# An antibody interface on V-type ATP synthase subunit F

The most distinctive residue of this site has no side chain: a helical glycine that leaves room for a binder to approach nearby leucines and a valine. The target is subunit F of the Pyrodictium V-type ATP synthase, and the binder is an antibody Fv. Every structure here is a computed model, and every outcome is a prediction drawn from such models.

Target sequence: MDRTSNGRGYRVVVIGDEETVNLFRLIGYVGHVASASELLDVLGKYVGREDVGLIVVTYDLVEENIDKYFELKARLRKPLLVEIPSIRNPWKTGIDYLELFRRVVAGSGAESP

Starting design: VH: DVQLQESGPGLVKPSQSLSLTCSVTGYSITSGYEWSWIRQFPGNKLEWMGYIAYDGDTYFNPSLKSRFSITRDTSKNQFFLKLNSVTTEDTATYYCTRLLIVFMFLEFWGQGTSVTVSS VL: DIQLTQTTSSLSASLGDRVTISCRASQDIKKYLNWYQQKPDGTVKLLIYYTSKLQSGVPSRFTASGSGRDYSLAISNLEQEDIATYFCQQGLSSPLTFGGGTKLEIK

Co-folded model of the target and the binder:
């Protein structure tokens, strides 16, 4: 946690379940515990901030917001959005990135109904 | 307090270019968000025209893409619209706004500037 | 493009009334719908985002709901300051599009 600006140059924000966030908080990252329904509001707090360089989101939150999340990821130059497994489901690798990419590319004009 | 203010000519002749300025105070246009232009036609119809992001990337409504551009002057904290080859159908009130891309909402609006296109 | 229809273009109500303004999308917009208030002098402010979330500084007498294609804004206990035109706007896909507006007058 960076309560005093010390000139580090970037912030990393971790968004996920409490257990995952607390792990990252122990090593000094900013964490924001959120449910899937809260993900977009929480992203709105951090995406519009010049001093945030990386946002890490657990897969379970991404899956429930898949269309908007990957639309943002494709359009944003900064911050970098990175998905990780939560510690509750560390084996989650089931996102079909090829099919997701096809949806995002098609949806830049009409993907969502 | 974030504030946006449009400025520019209120009258433009057909076939000329319309140029408008949005001056922003209370937030740096390079620090975040997307900076957008909206217009409102007589009869209240609103049309989103496009944005320039904090990093300089632009995106335009396809209906205007060939005639429309957005630029900025970061030292003055201003962004600009240019609309080429105007006709009387471009008569509208023009607003600049701050867009939050996560929800695609328009959080802060300028007061609007009326532009008439006529001979 | 996603079209938004506000079938009521104008309505009149009395102070203290409750009114409801409807907005219908041409397709499922997955709750990405925002509401704006435009005062008679032309100033515009965001009221509601993502179907029902109240923007900071907006009175709680403004509420909203909806899903799929159908959304509504409700204004309870109408006040003189509520004289305005109300617009819905979808944020699901580009280009952003708006409803035609509903003008509210107080008798």
């Amino acid at each position: 946690m960076d309560r005093t600006s010390n000139g580090r140059g970037y912030r990393v924000v971790v968004i996920g379940d409490e257990e995952t966030v607390n792990l990252f908080r122990l090593i000094g990252y900013v964490g924001h515990v959120a449910s899937a329904s809260e993900l977009l509001d929480v992203l709105g707090k951090y995406v519009g901030r010049e001093d945030v360089g990386l946002i890490v989101v657990t897969y379970d939150l991404v899956e429930e917001n898949i269309d908007k999340y990957f639309e943002l990821k494709a359009r944003l130059r900064k911050p970098l959005l990175v998905e990780i497994p939560s510690i509750r489901n560390p084996w989650k690798t089931g996102i079909d990135y090829l099919e997701l990419f096809r949806r995002v590319v098609a949806g830049s004009g009409a993907e969502s109904p | 307090d974030v504030q946006l203010q449009e400025s520019g000519p209120g009258l433009v002749k057909p076939s000329q270019s319309l140029s408008l300025t949005c001056s922003v105070t209370g937030y740096s246009i390079t620090s975040g968000y997307e900076w957008s232009w909206i217009r409102q036609f007589p009869g209240n119809k609103l049309e989103w025209m496009g944005y320039i992001a904090y990093d300089g990337d632009t995106y335009f409504n396809p209906s205007l893409k060939s005639r429309f551009s957005i630029t900025r002057d970061t030292s003055k904290n201003q962004f600009f619209l240019k609309l080429n080859s105007v006709t009387t159908e471009d008569t509208a009130t023009y607003y600049c706004t701050r867009l939050l891309i996560v929800f695609m909402f328009l959080e802060f609006w300028g007061q609007g500037t009326s532009v008439t296109v006529s001979s | 493009d996603i079209q938004l229809t506000q079938t009521t273009s104008s309505l009149s109500a009395s102070l203290g009334d409750r009114v409801t303004i409807s907005c219908r999308a041409s397709q499922d917009i997955k709750k990405y719908l925002n509401w704006y208030q435009q005062k008679p002098d032309g100033t515009v402010k965001l009221l509601i985002y993502y179907t029902s979330k109240l923007q900071s500084g907006v009175p709680s007498r403004f509420t909203a709901s909806g899903s799929g294609r159908d959304y509504s804004l409700a204004i309870s206990n109408l006040e003189q300051e509520d004289i305005a035109t109300y617009f819905c706007q979808q944020g699901l896909s580009s280009p952003l599009t708006f409803g035609g507006g509903t003008k509210l007058e107080i008798k």

Numbering is sequential along each chain, not by an antibody scheme. Residues marked heavy or light belong to the binder, and all others to the target.

Initially, heavy Val102 in CDR-H3 rests against that glycine, Gly44, and against Leu40, Leu43, Val47 and Leu72. Light Tyr49 and light Lys53 engage Asp41, while heavy Ser31 and heavy Tyr54 hydrogen-bond to loop backbone. Each mutant is made from, and compared with, the working design, meaning the best so far.

## The light-chain edge and the target loops

With light Tyr32→Phe and light Leu92→Tyr, predicted affinity improves. In CDR-L1, light Phe32 keeps the tyrosine's packing on Leu40 and Lys68, so the hydroxyl seems dispensable. In CDR-L3, light Tyr92 grazes Asp67 as well as Glu71. These small differences hardly explain the gain, but both mutations are carried forward.

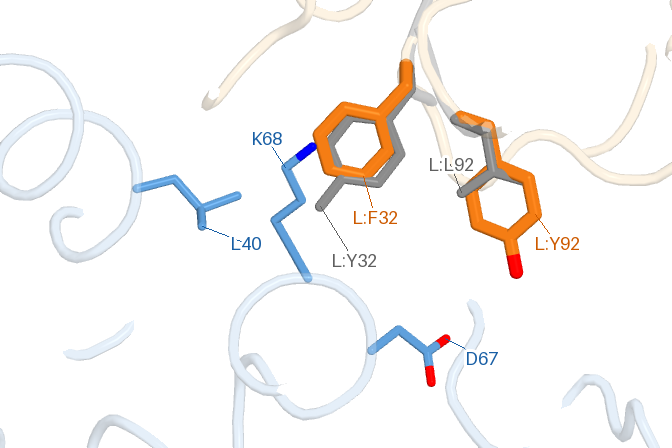
Light Tyr32→Phe and light Leu92→Tyr near Leu40, Asp67 and Lys68, with old side chains gray, new ones orange and target residues blue. These views use one predicted model apiece and draw its polar contacts as dashes; the text goes by what most predictions agree on, which may be fewer bonds.

Heavy Tyr54→Phe with light Tyr92→Val gives a severely impaired binder in prediction, with no reliable pose. Heavy Tyr54 in CDR-H2 lies along Gly48, Arg49 and Glu50 and hydrogen-bonds to the Lys78 backbone. Phenylalanine cannot make that bond, though the smaller light Val92 could equally be responsible.

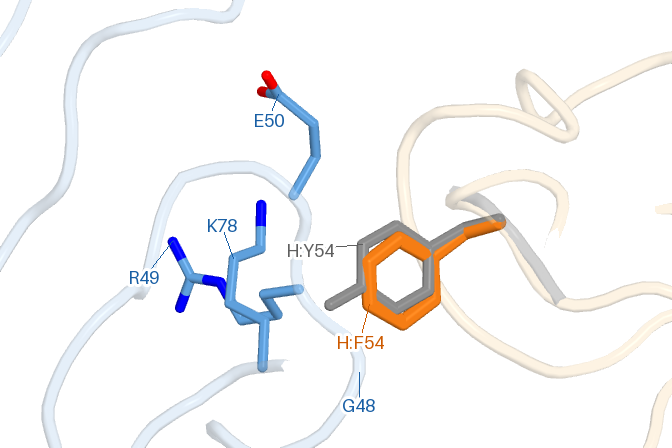
Heavy Tyr54→Phe overlaid on the earlier pose, beside Gly48, Arg49, Glu50 and Lys78.

If heavy Met104→Asp and light Ser94→Trp are tested together, the mutant is expected to fall far behind. Heavy Met104 brushes Lys68 and Arg75, light Ser94 brushes Arg75, and the mutant cannot be placed confidently. Aspartate might seem suited to these basic neighbours, but a short, charged side chain may be costly to enclose.

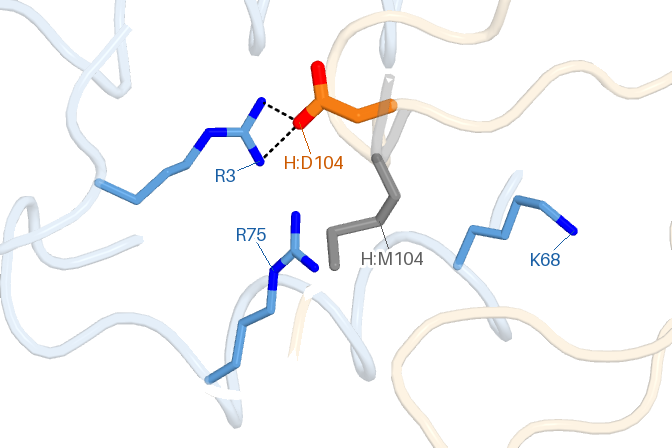
Heavy Met104→Asp near Lys68 and Arg75.

Heavy Gly32→Ser with light Tyr92→Val greatly weakens predicted binding and leaves the pose uncertain. Heavy Gly32 in CDR-H1 skims Gly48, Arg49 and Glu50, where a side chain may disturb the fit. Light Val92 is a recurring suspect, although it is never tested alone.

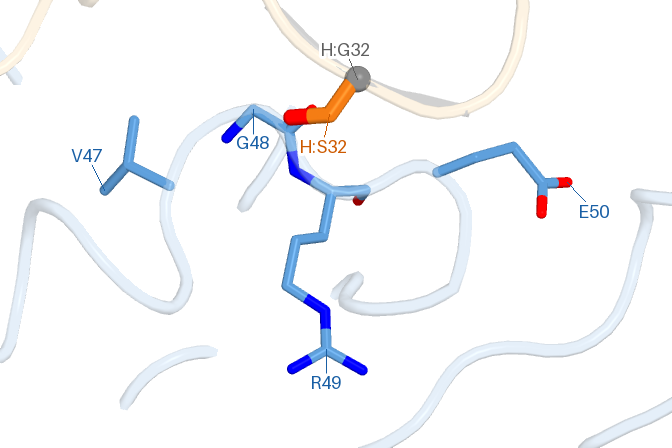
Heavy Gly32→Ser overlaid on the earlier pose, beside Val47, Gly48, Arg49 and Glu50.

Modelled with the target, the mutant carrying heavy Ser31→Trp and heavy Tyr54→Arg appears much weaker. No dependable pose emerges. Heavy Ser31 bonds backbone to backbone with Glu50, an arrangement tryptophan could crowd, while heavy Arg54 would replace a ring with positive charge near Arg49 and Lys78.

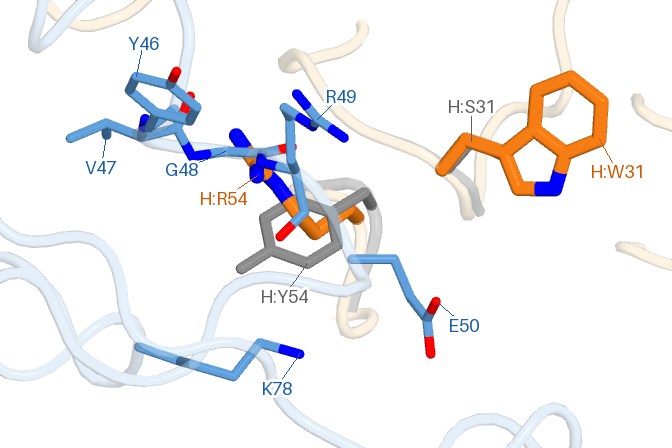
Heavy Ser31→Trp and heavy Tyr54→Arg overlaid on the earlier pose, near Arg49, Glu50 and Lys78.

## The helical face

The next mutations are heavy Phe103→Tyr and light Phe32→Glu, and the computed outcome is an improvement. Heavy Tyr103 still packs on Leu40 and Asp41, adding hydrogen bonds to the side chain and backbone of Asp41. Light Glu32 gives up Leu40 but forms a salt bridge with Lys68, despite the like charge of nearby Glu71. Either gain could matter. Heavy Tyr54 meanwhile loses its bond to Lys78, which evidently is not essential. Both mutations join the working design.

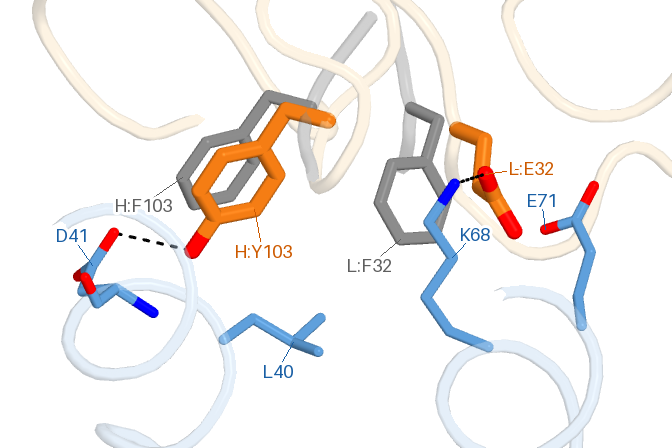
Heavy Phe103→Tyr and light Phe32→Glu with Leu40, Asp41, Lys68 and Glu71.

For light Glu32→Val with light Lys53→His, predicted affinity declines steeply and the binding mode is unresolved. Valine cannot pair with Lys68, and the shorter, mostly neutral histidine in CDR-L2 is a poor substitute in the salt bridge to Asp41. Losing both charge pairs plausibly explains the decline.

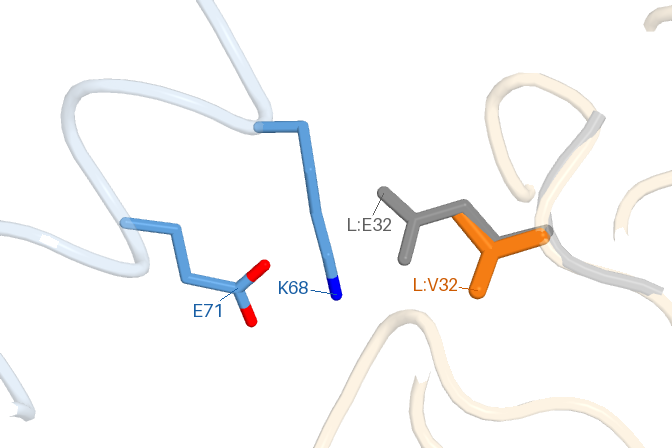
Light Glu32→Val overlaid on the earlier pose, near Lys68 and Glu71.

The computed verdict on heavy Ile101→Phe with heavy Val102→Pro is a badly impaired binder, lacking a credible pose. The original residues use their backbones to hydrogen-bond with Arg75 and Lys68, respectively. Proline restricts the backbone and phenylalanine adds bulk, so either may distort the tip of CDR-H3.

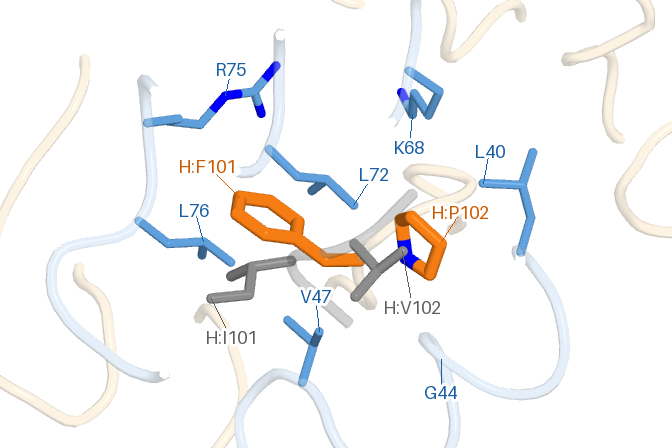
Heavy Ile101→Phe and heavy Val102→Pro among Gly44, Val47, Lys68, Leu72 and Arg75.

Heavy Val102→Met with light Glu32→Lys should come out far behind the working design, according to the model, which finds no trustworthy pose. Light Lys32 would face Lys68 with the same charge, and methionine may fit the hydrophobic patch around Gly44 less neatly than compact valine.

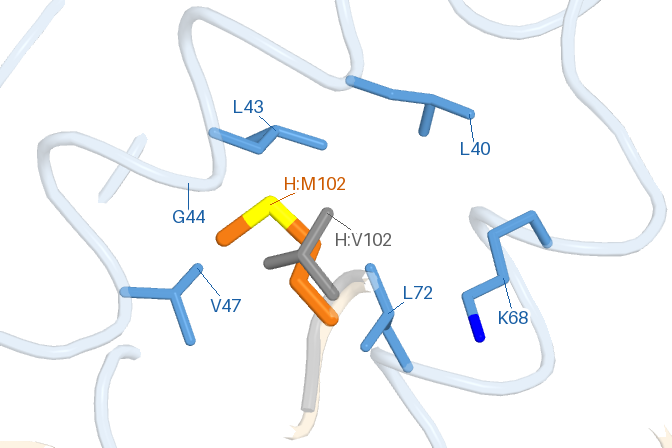
Heavy Val102→Met overlaid on the earlier pose, among Leu40, Leu43, Gly44, Val47 and Leu72.

Heavy Tyr103→Phe with light Ser94→Trp improves predicted binding, and both are retained. The restored phenylalanine packs on Leu40 and Asp41 without the hydroxyl's hydrogen bonds, and light Tyr49 gains packing on Asp41. Heavy Val102 loses its packing on Leu40 and Leu43, and light position 94 makes no steady contact before or after, so the contacts leave the gain unexplained. The tolerance of light Trp94 here does cast suspicion on heavy Asp104 in the earlier pairing.

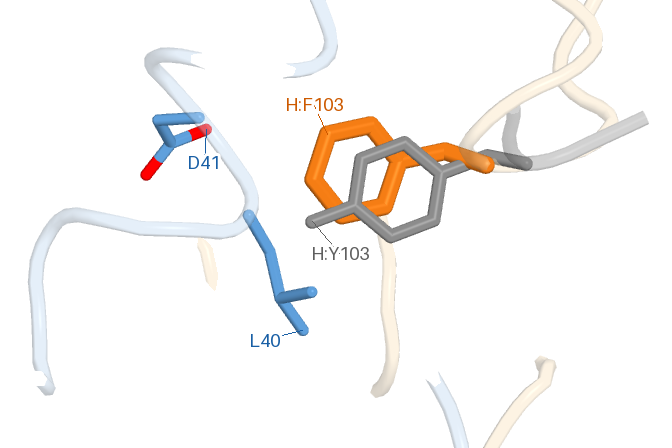
Heavy Tyr103→Phe beside Leu40 and Asp41.

## Around the central patch

In the model, heavy Leu100→Phe with light Tyr50→Met looks a far weaker binder, without a settled pose. Heavy Leu100 covers Gly44, and light Tyr50 in CDR-L2 packs on Leu40. Both replacements are hydrophobic, which suggests that shape matters here as well as oiliness.

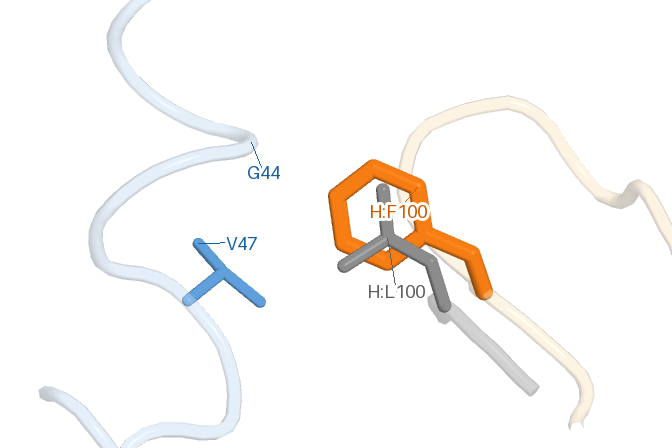
Heavy Leu100→Phe near Gly44 and Val47.

When heavy Tyr27→Arg and heavy Asp55→Gly are introduced, predicted binding declines. Heavy Tyr27 only grazes Arg49, whereas arginine brings a like charge close to it. Glycine removes the salt bridge from heavy Asp55 to Arg77. Both changes probably suit these basic loops poorly.

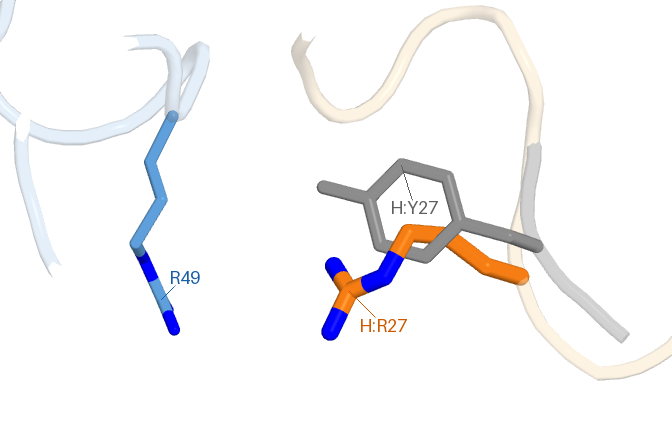
Heavy Tyr27→Arg beside Arg49.

Predicted affinity drops sharply with heavy Leu100→Asn and light Glu32→Trp. The polar asparagine keeps only slight contact with Gly44. Tryptophan packs on Leu40 and Lys68 but forfeits the salt bridge, while light Tyr49 and light Tyr50 lose their packing on Asp41 and Leu40. Smaller rings are tolerated at light position 32 in earlier designs, so bulk may contribute.

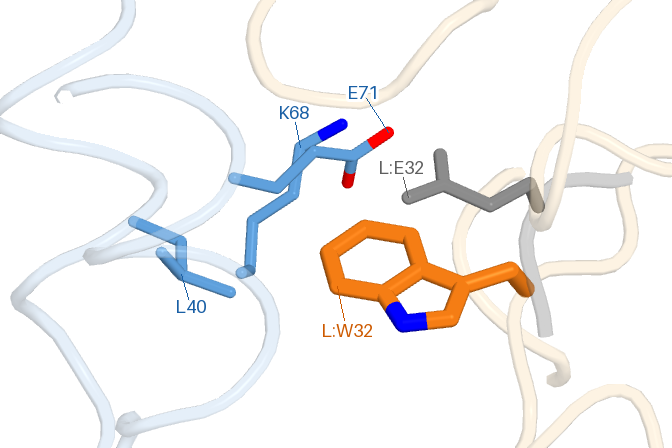
Light Glu32→Trp with Leu40, Lys68 and Glu71.

Light Tyr50→Ile with light Tyr92→Met is judged heavily impaired in prediction, and its placement is uncertain. Branched isoleucine may not reproduce the ring's packing on Leu40. Light Tyr92 only skims Glu71, so its contacts say little about methionine's role.

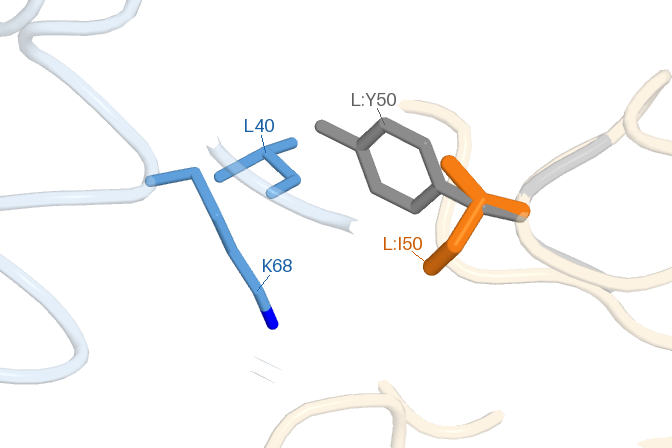
Light Tyr50→Ile overlaid on the earlier pose, near Leu40 and Lys68.

A mutant with heavy Tyr51→Gly and light Tyr49→His is expected to trail by a wide margin. Light Tyr49, a framework residue, packs on and hydrogen-bonds to Asp41, which the shorter histidine scarcely reaches. Heavy position 51 has no steady target contact in either form, but losing its ring could loosen the binder's own structure.

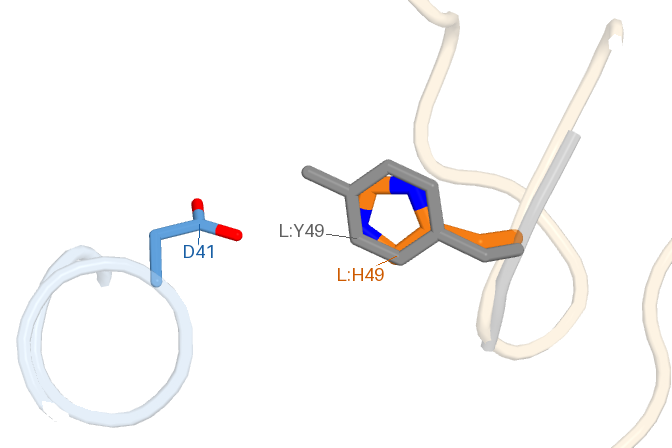
Light Tyr49→His beside Asp41.

## The heavy-chain loops

Heavy Gly32→Gln with light Tyr92→Gln weakens predicted binding. Heavy Gln32 packs on Val47 and Gly48 and hydrogen-bonds to the backbones of Val47 and Lys78, while light Gln92 loses the faint Glu71 contact. The pose shifts, breaking the backbone bonds from heavy Ser31 to Glu50 and from heavy Tyr33 to Gly48. The new bonds apparently fail to compensate.

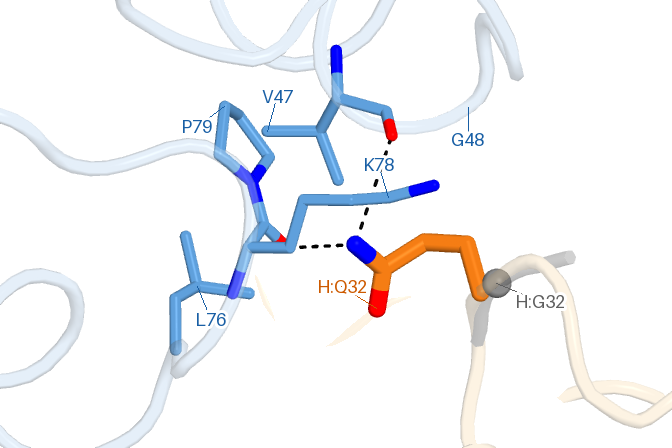
Heavy Gly32→Gln near Val47, Gly48 and Lys78, with the old binder overlaid on the new pose.

With heavy Leu100→Ser and heavy Val102→Phe, the computed outcome is a large decline. Serine loses Gly44. Phenylalanine extends valine's packing to Leu40, Leu43 and Leu72, yet the same backbone bonds to Gly48 and Glu50 disappear. A fuller patch may come at the expense of the fit along the loop.

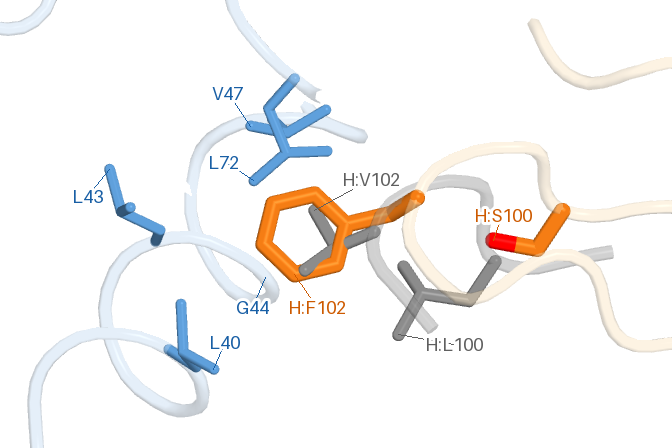
Heavy Leu100→Ser and heavy Val102→Phe among Leu40, Leu43, Gly44, Val47 and Leu72.

## What the target asks of a binder

The best design overall carries light Tyr32→Glu, light Leu92→Tyr and light Ser94→Trp, with the original heavy chain. It is predicted to bind far better than the start, although its modelled interface is only moderately confident.

Final design: VH: DVQLQESGPGLVKPSQSLSLTCSVTGYSITSGYEWSWIRQFPGNKLEWMGYIAYDGDTYFNPSLKSRFSITRDTSKNQFFLKLNSVTTEDTATYYCTRLLIVFMFLEFWGQGTSVTVSS VL: DIQLTQTTSSLSASLGDRVTISCRASQDIKKELNWYQQKPDGTVKLLIYYTSKLQSGVPSRFTASGSGRDYSLAISNLEQEDIATYFCQQGYSWPLTFGGGTKLEIK

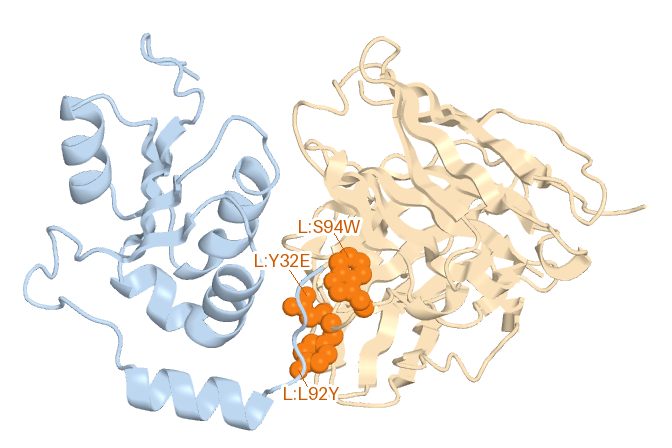
The final complex, with the target pale blue, the binder pale orange and side chains differing from the start as orange spheres.

Because the mutations come in pairs, individual preferences remain inferences. The predictions favor aliphatic residues, heavy Leu100 and heavy Val102, over Gly44 and Val47, with rings at heavy Phe103 and light Tyr50 against Leu40. Around this centre they favor complementary polar groups: light Tyr49 and light Lys53 for Asp41, light Glu32 for Lys68, and heavy Asp55 and heavy Asp57 for Arg77.

They also favor keeping heavy Gly32 small between the backbone bonds to Gly48 and Glu50, and retaining heavy Tyr54, heavy Met104 and light Tyr92. They disfavor positive charge facing Arg49 or Lys68, bulky or polar replacements over Gly44, proline at the CDR-H3 tip, and added contacts that displace the existing fit along the target's loop.